Sequence edits in a minibinder against a DUF3459 domain-containing protein

A phenylalanine near the N terminus, one helical turn from a second, marks the binding site on the target, a DUF3459 domain-containing protein from Bacteroidota. All structures and binding changes described here are computed predictions, not experimental observations.

Target sequence: MHAPFAVFTQTMANGVPLIYSGQEEPVLRPLKFFDKDPMTFGKYERAKFYQTLLALRKRNPALAADASFRKVSVGDDRAVYAYVREKAGKKVLVILNLSNKEQTISVKEKALQGRPYNLFMYTNELLTTKPWKVEPWGYVVYEYGR

Starting 77-residue binder: NFKKMKKKAKKFFKFLKKLLKDDKEAQKLIKKAEKLLAKGYTPASVANSGAFKALIGQPGNPPVPIKIMDEYQKIFN

Co-folded model of the target and the binder:
Amino acid sequence: MHAPFAVFTQTMANGVPLIYSGQEEPVLRPLKFFDKDPMTFGKYERAKFYQTLLALRKRNPALAADASFRKVSVGDDRAVYAYVREKAGKKVLVILNLSNKEQTISVKEKALQGRPYNLFMYTNELLTTKPWKVEPWGYVVYEYGR
Amino acid sequence: NFKKMKKKAKKFFKFLKKLLKDDKEAQKLIKKAEKLLAKGYTPASVANSGAFKALIGQPGNPPVPIKIMDEYQKIFN
């Protein structure tokens, strides 16, 4: 149950000291999309997960220490934590399902619609007001401005 | 800046003690983390202790995880 917390800490300006470890927790995601991966369960996927986040943090100015932060509402605010970080025309939208239930997401802010890059799906996606679902303890990260 | 992060960690632990005051296991875990910090372990080492990871890895009770993330953002960012 640590993946959303890892996404949270790696997308914050100074989020490392309490959770940064060099020892990463297993991703608790039921990974049916990855059930064709025969590698050591959890260990390989965990390493790639953290490498993806670290690479994003290094390359994207929206995650710089002085980049802005604002919460956005995209679902049930008691279970869904979402925010935007922005600097120099670059934006990162983070959506975290902090519950053991499936959550319905809709991004109604027009500035966040379009064709952002979905970090963990490795592809640009059309993002409109059309609702979609995030699995229990799921996470989504979108990059804007390439 | 180790000193600045240490002050922030102490403030966050105070918040957790209040939020989780009725959770005896959480109180034990917070106290263990505070002792590590007081002994001079870095805030990163404290955050990686098994006790602290167990504390923050229990997100099954909304809105508690939301409150924890809100306060974390306020203190550390």
């Amino acid at each position: 149950m640590h993946a959303p917390f890892a996404v949270f800490t790696q997308t914050m300006a100074n989020g490392v000291p309490l959770i940064y470890s060099g020892q990463e927790e297993p991703v608790l995601r039921p990974l049916k999309f990855f059930d064709k991966d025969p590698m050591t369960f959890g260990k390989y996927e965990r390493a790639k997960f953290y490498q993806t986040l670290l690479a994003l943090r290094k390359r994207n100015p929206a995650l710089a220490a002085d980049a802005s932060f604002r919460k956005v509402s995209v679902g049930d605010d008691r279970a869904v934590y979402a925010y935007v970080r922005e600097k120099a025309g670059k934006k990162v939208l983070v959506i975290l399902n902090l519950s053991n239930k499936e959550q319905t997401i809709s991004v109604k802010e027009k500035a966040l619609q379009g064709r952002p890059y979905n970090l963990f799906m490795y592809t640009n996606e059309l993002l409109t007001t059309k609702p979609w679902k995030v699995e229990p303890w799921g996470y989504v990260v979108y990059e804007y401005g390439r | 800046n180790f000193k600045k992060m240490k002050k922030k960690a102490k403030k966050f632990f105070k918040f957790l003690k209040k939020l989780l005051k009725d959770d005896k296991e959480a109180q034990k875990l917070i106290k263990k983390a505070e002792k590590l910090l007081a002994k001079g372990y870095t805030p990163a080492s404290v955050a990686n202790s098994g006790a602290f990871k167990a504390l923050i890895g229990q997100p099954g009770n909304p809105p508690v995880p939301i409150k924890i993330m809100d306060e974390y953002q306020k203190i550390f960012n």

The starting binder engages mainly through helix 4. Its M69 lies against target F5, F8, Y81, L96 and L98, and its D70 forms a salt bridge with target K71. Each design edits the parent sequence, meaning the best binder so far.

Design 1. A to L at position 47 with Y to Q at position 72 is predicted to weaken binding. In the parent sequence, A47 has no stable target contact and Y72 rests on target F8. Losing that aromatic pairing may matter, but the variant cannot be placed reliably on the target. Neither edit is kept.

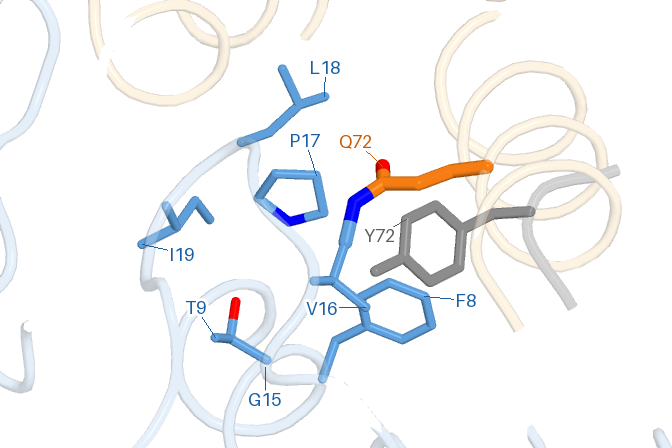
Y to Q at position 72 near target F8 and T9, with the old side chain gray, the new one orange and target residues blue. Dashes in these pictures mark polar contacts in a single prediction; the text goes by what most predictions agree on, which may be fewer bonds.

Design 2. F to Y at position 12 with G to P at position 60 is predicted to be damaging. Binder F12 makes no lasting target contact, while loop residue G60 grazes target W137. Proline may restrict the loop, although the variant's placement is too uncertain to tell. The parent sequence stands.

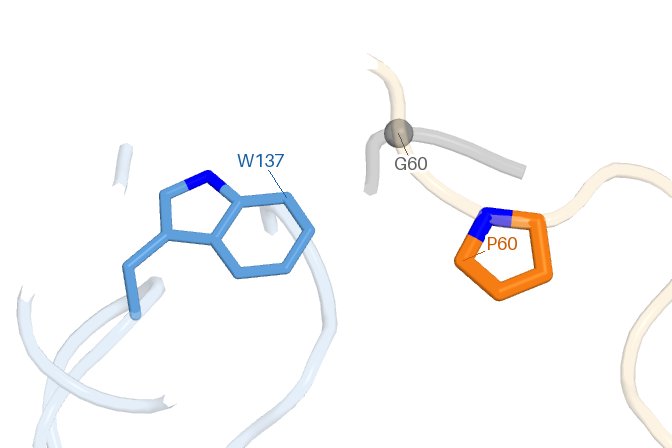
G to P at position 60 beside target W137, with the variant overlaid on the earlier pose.

Design 3. A to F at position 33 with P to A at position 59 is predicted to strengthen binding greatly. Neither original residue holds a target contact. Now binder F33, in helix 2, meets target V27, and loop residue A59 meets target W137. The binder shifts, bringing its L36 and Y41 onto target L28 and its A51 onto target F5, while contacts with target N14 and L96 lapse. Broader nonpolar burial plausibly explains the gain, but neither edit is isolated. Both are carried forward.

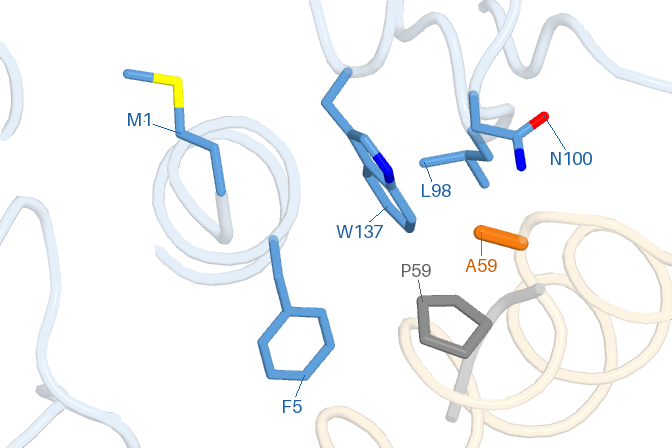
P to A at position 59, with target F5, L98 and W137.

Design 4. F to Y at position 52 with L to M at position 55 is predicted to be advantageous. Both helix 3 positions stay on target F5 as the binder moves. Y52 trades target H2 and L31 for A6, F33 and F34, and M55 adds target F8. Binder N48 also gains a hydrogen bond to the target T9 backbone, so the benefit may come from reseating the helix. This becomes the parent sequence.

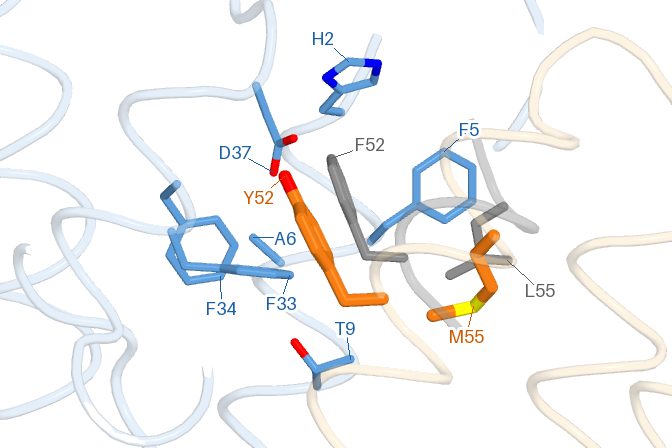
F to Y at position 52 and L to M at position 55, with target F5, A6, F33 and F34.

Design 5. K to R at position 32 with Y to I at position 72 is predicted to weaken binding sharply. Binder K32 has no steady target partner, whereas Y72 lies against target F8 and M12. The shorter, branched isoleucine may not replace that ring, though no dependable bound arrangement emerges to check this. Both edits are dropped.

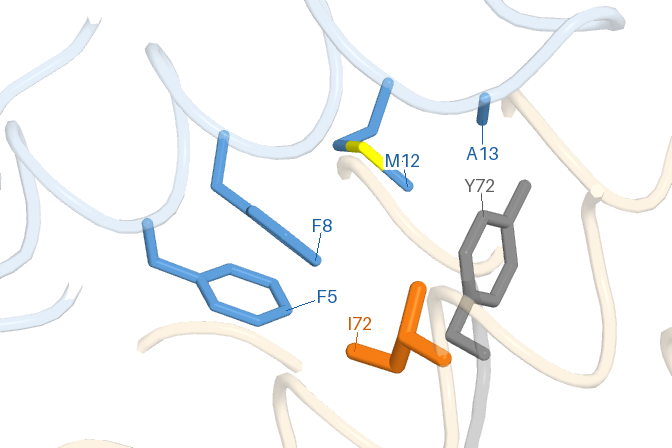
Y to I at position 72, with target F8 and M12.

Design 6. Y to F at position 41 with Y to W at position 52 is predicted to be damaging. Binder F41, in a loop, keeps target V27 and adds P26. W52 keeps target F5 but exchanges A6, F33 and F34 for H2 and L18. The larger ring may displace helix 3, since the binder shifts and its N48 loses the hydrogen bond to target T9. The parent sequence is retained.

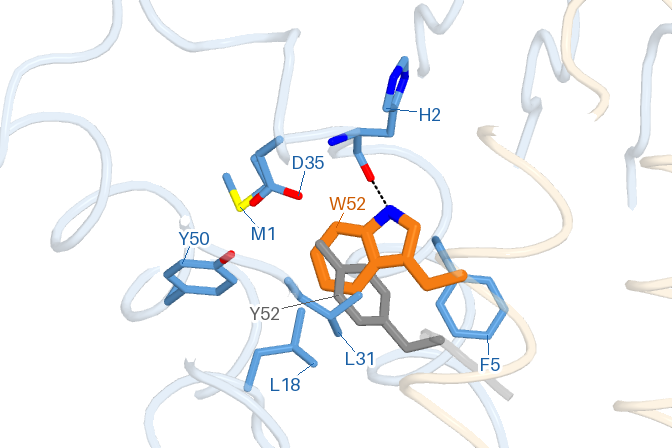
Y to W at position 52, with target H2, F5 and L18.

Design 7. F to L at position 33 with A to E at position 44 is predicted to be tolerated, leaving binding about unchanged. In the current pose, neither side chain at binder position 33 contacts the target steadily. E44, in helix 3, turns a glancing contact with target N14 into a fuller one, without evident benefit. Neither edit is adopted.

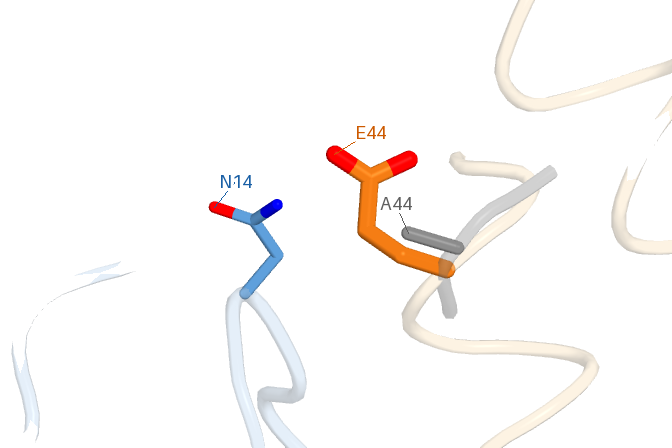
A to E at position 44 beside target N14.

Design 8. With K to Q at position 53 and M to Q at position 69, binding is predicted to weaken greatly. In the parent sequence, K53 leans on target F33, and M69 sits among target F5, F8, Y81 and L98. A polar amide probably suits that hydrophobic cluster poorly, but the variant has no reliable placement. The edits are discarded.

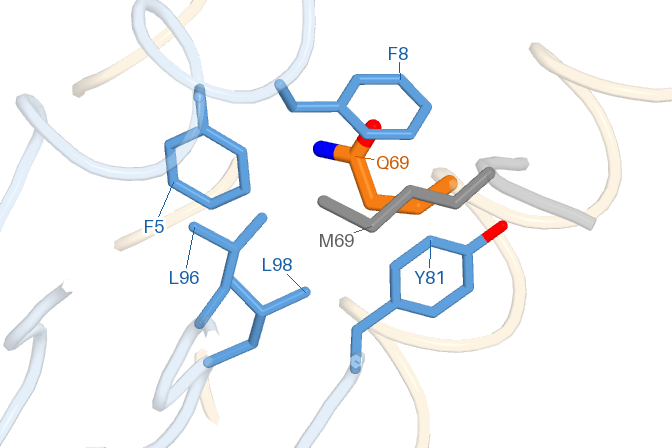
M to Q at position 69, with target F5, F8, Y81 and L98.

Design 9. D to Q at position 70 with Q to I at position 73 is predicted to be damaging. Binder I73 adds target F8 and Y81 to the existing F69 contact. Neutral Q70, however, loses the salt bridge to target K71 and the hydrogen bond to Y81, and binder I66 leaves target R78. These losses apparently outweigh the added packing, and the parent sequence stays.

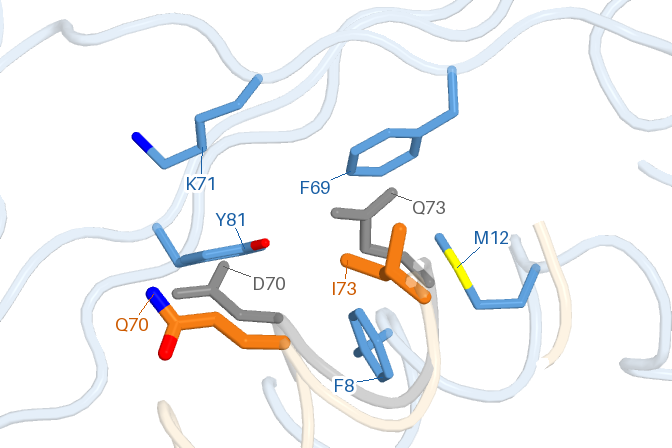
D to Q at position 70 and Q to I at position 73, with target F69, K71 and Y81.

Design 10. L to E at position 36 with M to F at position 69 is predicted to be severely damaging. Binder position 36 only brushes the target before and after. Binder F69 keeps methionine's partners and adds target L96, yet the binder shifts, parting its N48 from target T9 and its Y52 from target A6. A rigid ring may fit here only at a cost to helix 3. Neither edit is kept.

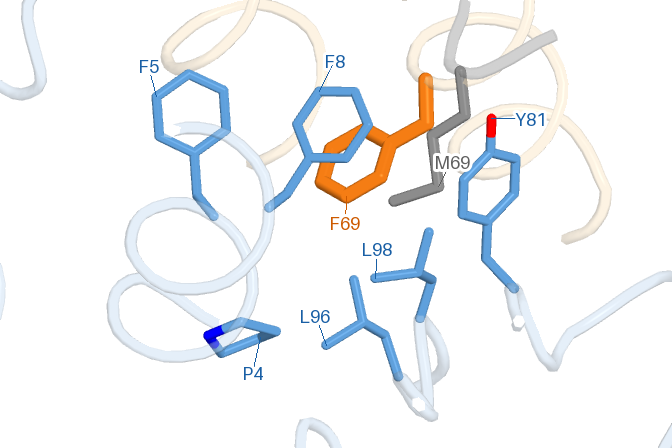
M to F at position 69, with target F5, F8, Y81, L96 and L98.

Design 11. M to A at position 69 with Y to W at position 72 is predicted to weaken binding greatly. Binder W72 still meets target F8 and M12, but A69 no longer reaches target F5 or L98, probably leaving the cluster underfilled. The binder again shifts and loses its helix 3 contacts with target T9 and A6. The parent sequence is unchanged.

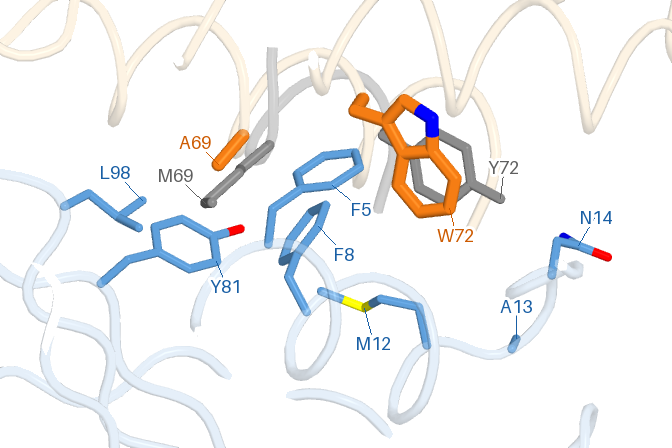
M to A at position 69 and Y to W at position 72, with target F5, F8, M12 and Y81.

Design 12. M to L at position 69 with Q to H at position 73 is predicted to be highly damaging. Binder H73 preserves the contact with target F69, while L69 keeps target F8 and Y81 but loses F5 and L98. Leucine is hydrophobic but branched, which suggests that methionine's reach and flexibility matter. Both edits are set aside.

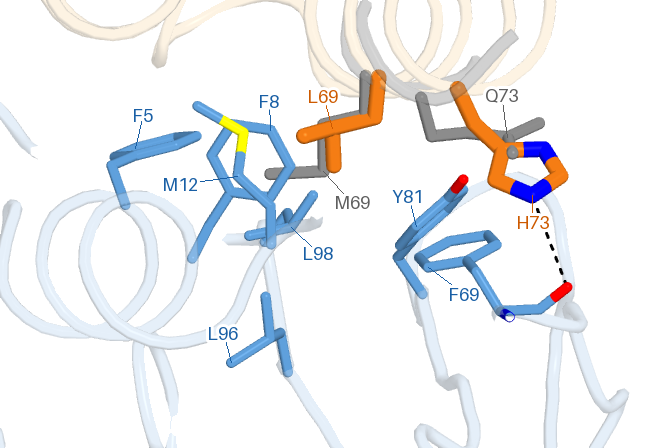
M to L at position 69 and Q to H at position 73, with target F8, F69, Y81 and L98.

Design 13. S to I at position 49 with P to V at position 65 is predicted to strengthen binding. Where serine only skims target L18 and F33, binder I49 nestles against target P30, F33 and F34. In helix 4, V65 keeps target F5 and adds L98. Binder A44 and Y72 gain hydrogen bonds to target N14, although M69 leaves target F5. Better coverage of both nonpolar patches may explain the gain, and both edits enter the parent sequence.

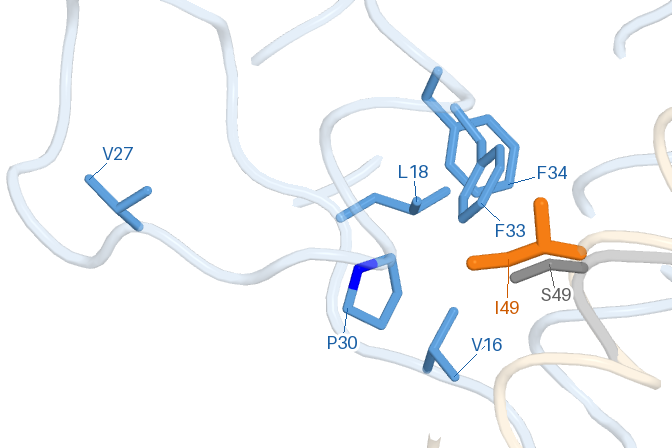
S to I at position 49, with target P30, F33 and F34.

Design 14. Y to F at position 52 with M to L at position 55 is predicted to be neutral. Binder F52 keeps target F5 and A6 but loses F34 and tyrosine's hydrogen bond to D37, while L55 retains target F5 and F8. Because this reverses design 4 at no clear cost, that pair's advantage seems to depend on the surrounding sequence. Y52 and M55 remain.

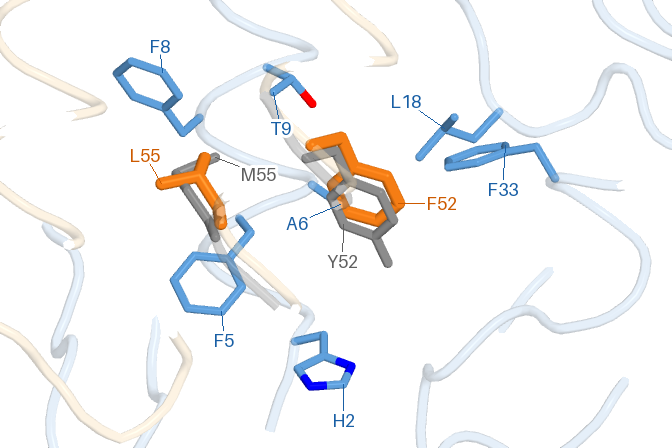
Y to F at position 52 and M to L at position 55, with target F5, A6 and F8.

Design 15. With L to D at position 36 and D to I at position 70, binding is predicted to weaken. Binder D36 gives up leucine's contact with target F33. I70 still touches target Y81 but can neither hydrogen-bond to it nor pair with target K71. Several contacts with target N14 also disappear. Either edit could be responsible, and neither is kept.

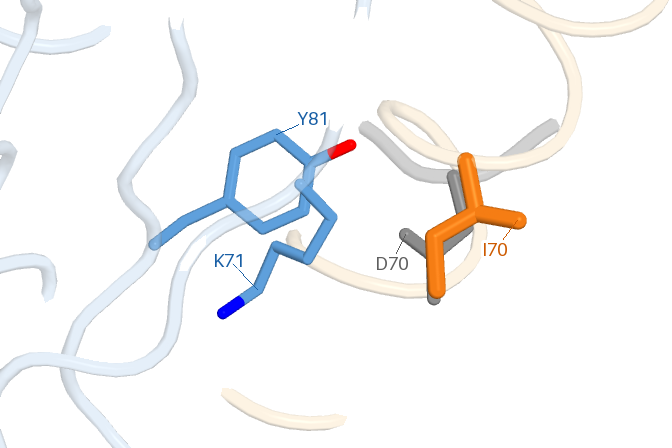
D to I at position 70, with target K71 and Y81.

Design 16. I to Y at position 56 with F to Q at position 76 is predicted to be tolerated, with essentially no change. Binder Y56 keeps target H2, loses F5 and hydrogen-bonds to the K36 backbone. Binder Q76 moves from target N14 to M12 and hydrogen-bonds to the A13 backbone. Gains and losses appear to cancel, so the parent sequence stands.

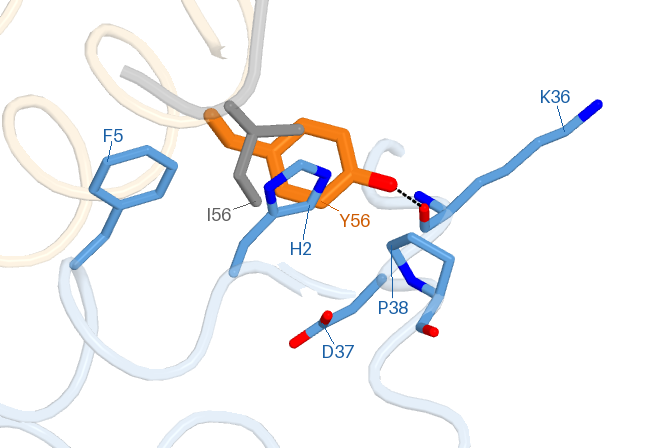
I to Y at position 56, with target H2, F5 and K36.

The best sequence overall is design 13, which also carries the edits of designs 3 and 4 and is predicted to bind far more strongly than the starting binder.

Final sequence: NFKKMKKKAKKFFKFLKKLLKDDKEAQKLIKKFEKLLAKGYTPASVANIGAYKAMIGQAGNPPVVIKIMDEYQKIFN

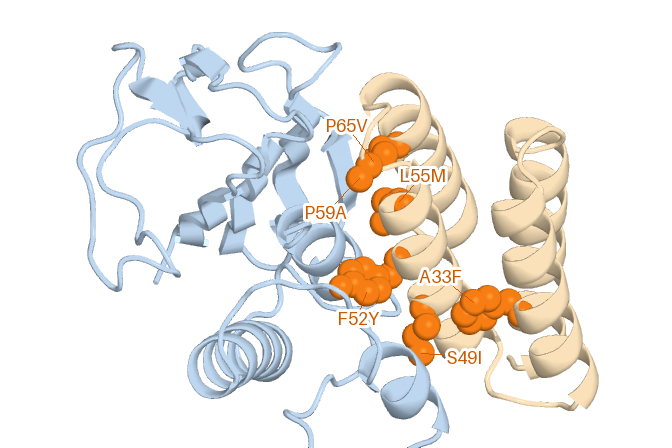
The final complex, with the target pale blue, the binder pale orange and side chains that differ from the start as orange spheres.

The predictions favor a binder that covers the target's aromatic surface with helices 3 and 4, although paired edits make each single preference an inference. On helix 4, they favor flexible M69 in the cluster around target F8, Y81 and L98, acidic D70 against target K71 and Y81, aromatic Y72 on target F8 and M12, and nonpolar V65 between target F5 and L98. On helix 3, they favor hydrophobic I49 against target P30, F33 and F34, with tyrosine or phenylalanine at position 52 and methionine or leucine at 55 over target F5. Small A59 beside target W137 is favored together with binder F33, and hydrogen bonds to target T9 and N14 accompany the best fit. The predictions argue against polar, small, branched or aromatic replacements at binder position 69, loss of the charge at 70 or the ring at 72, tryptophan at 52, and acidic residues at 36.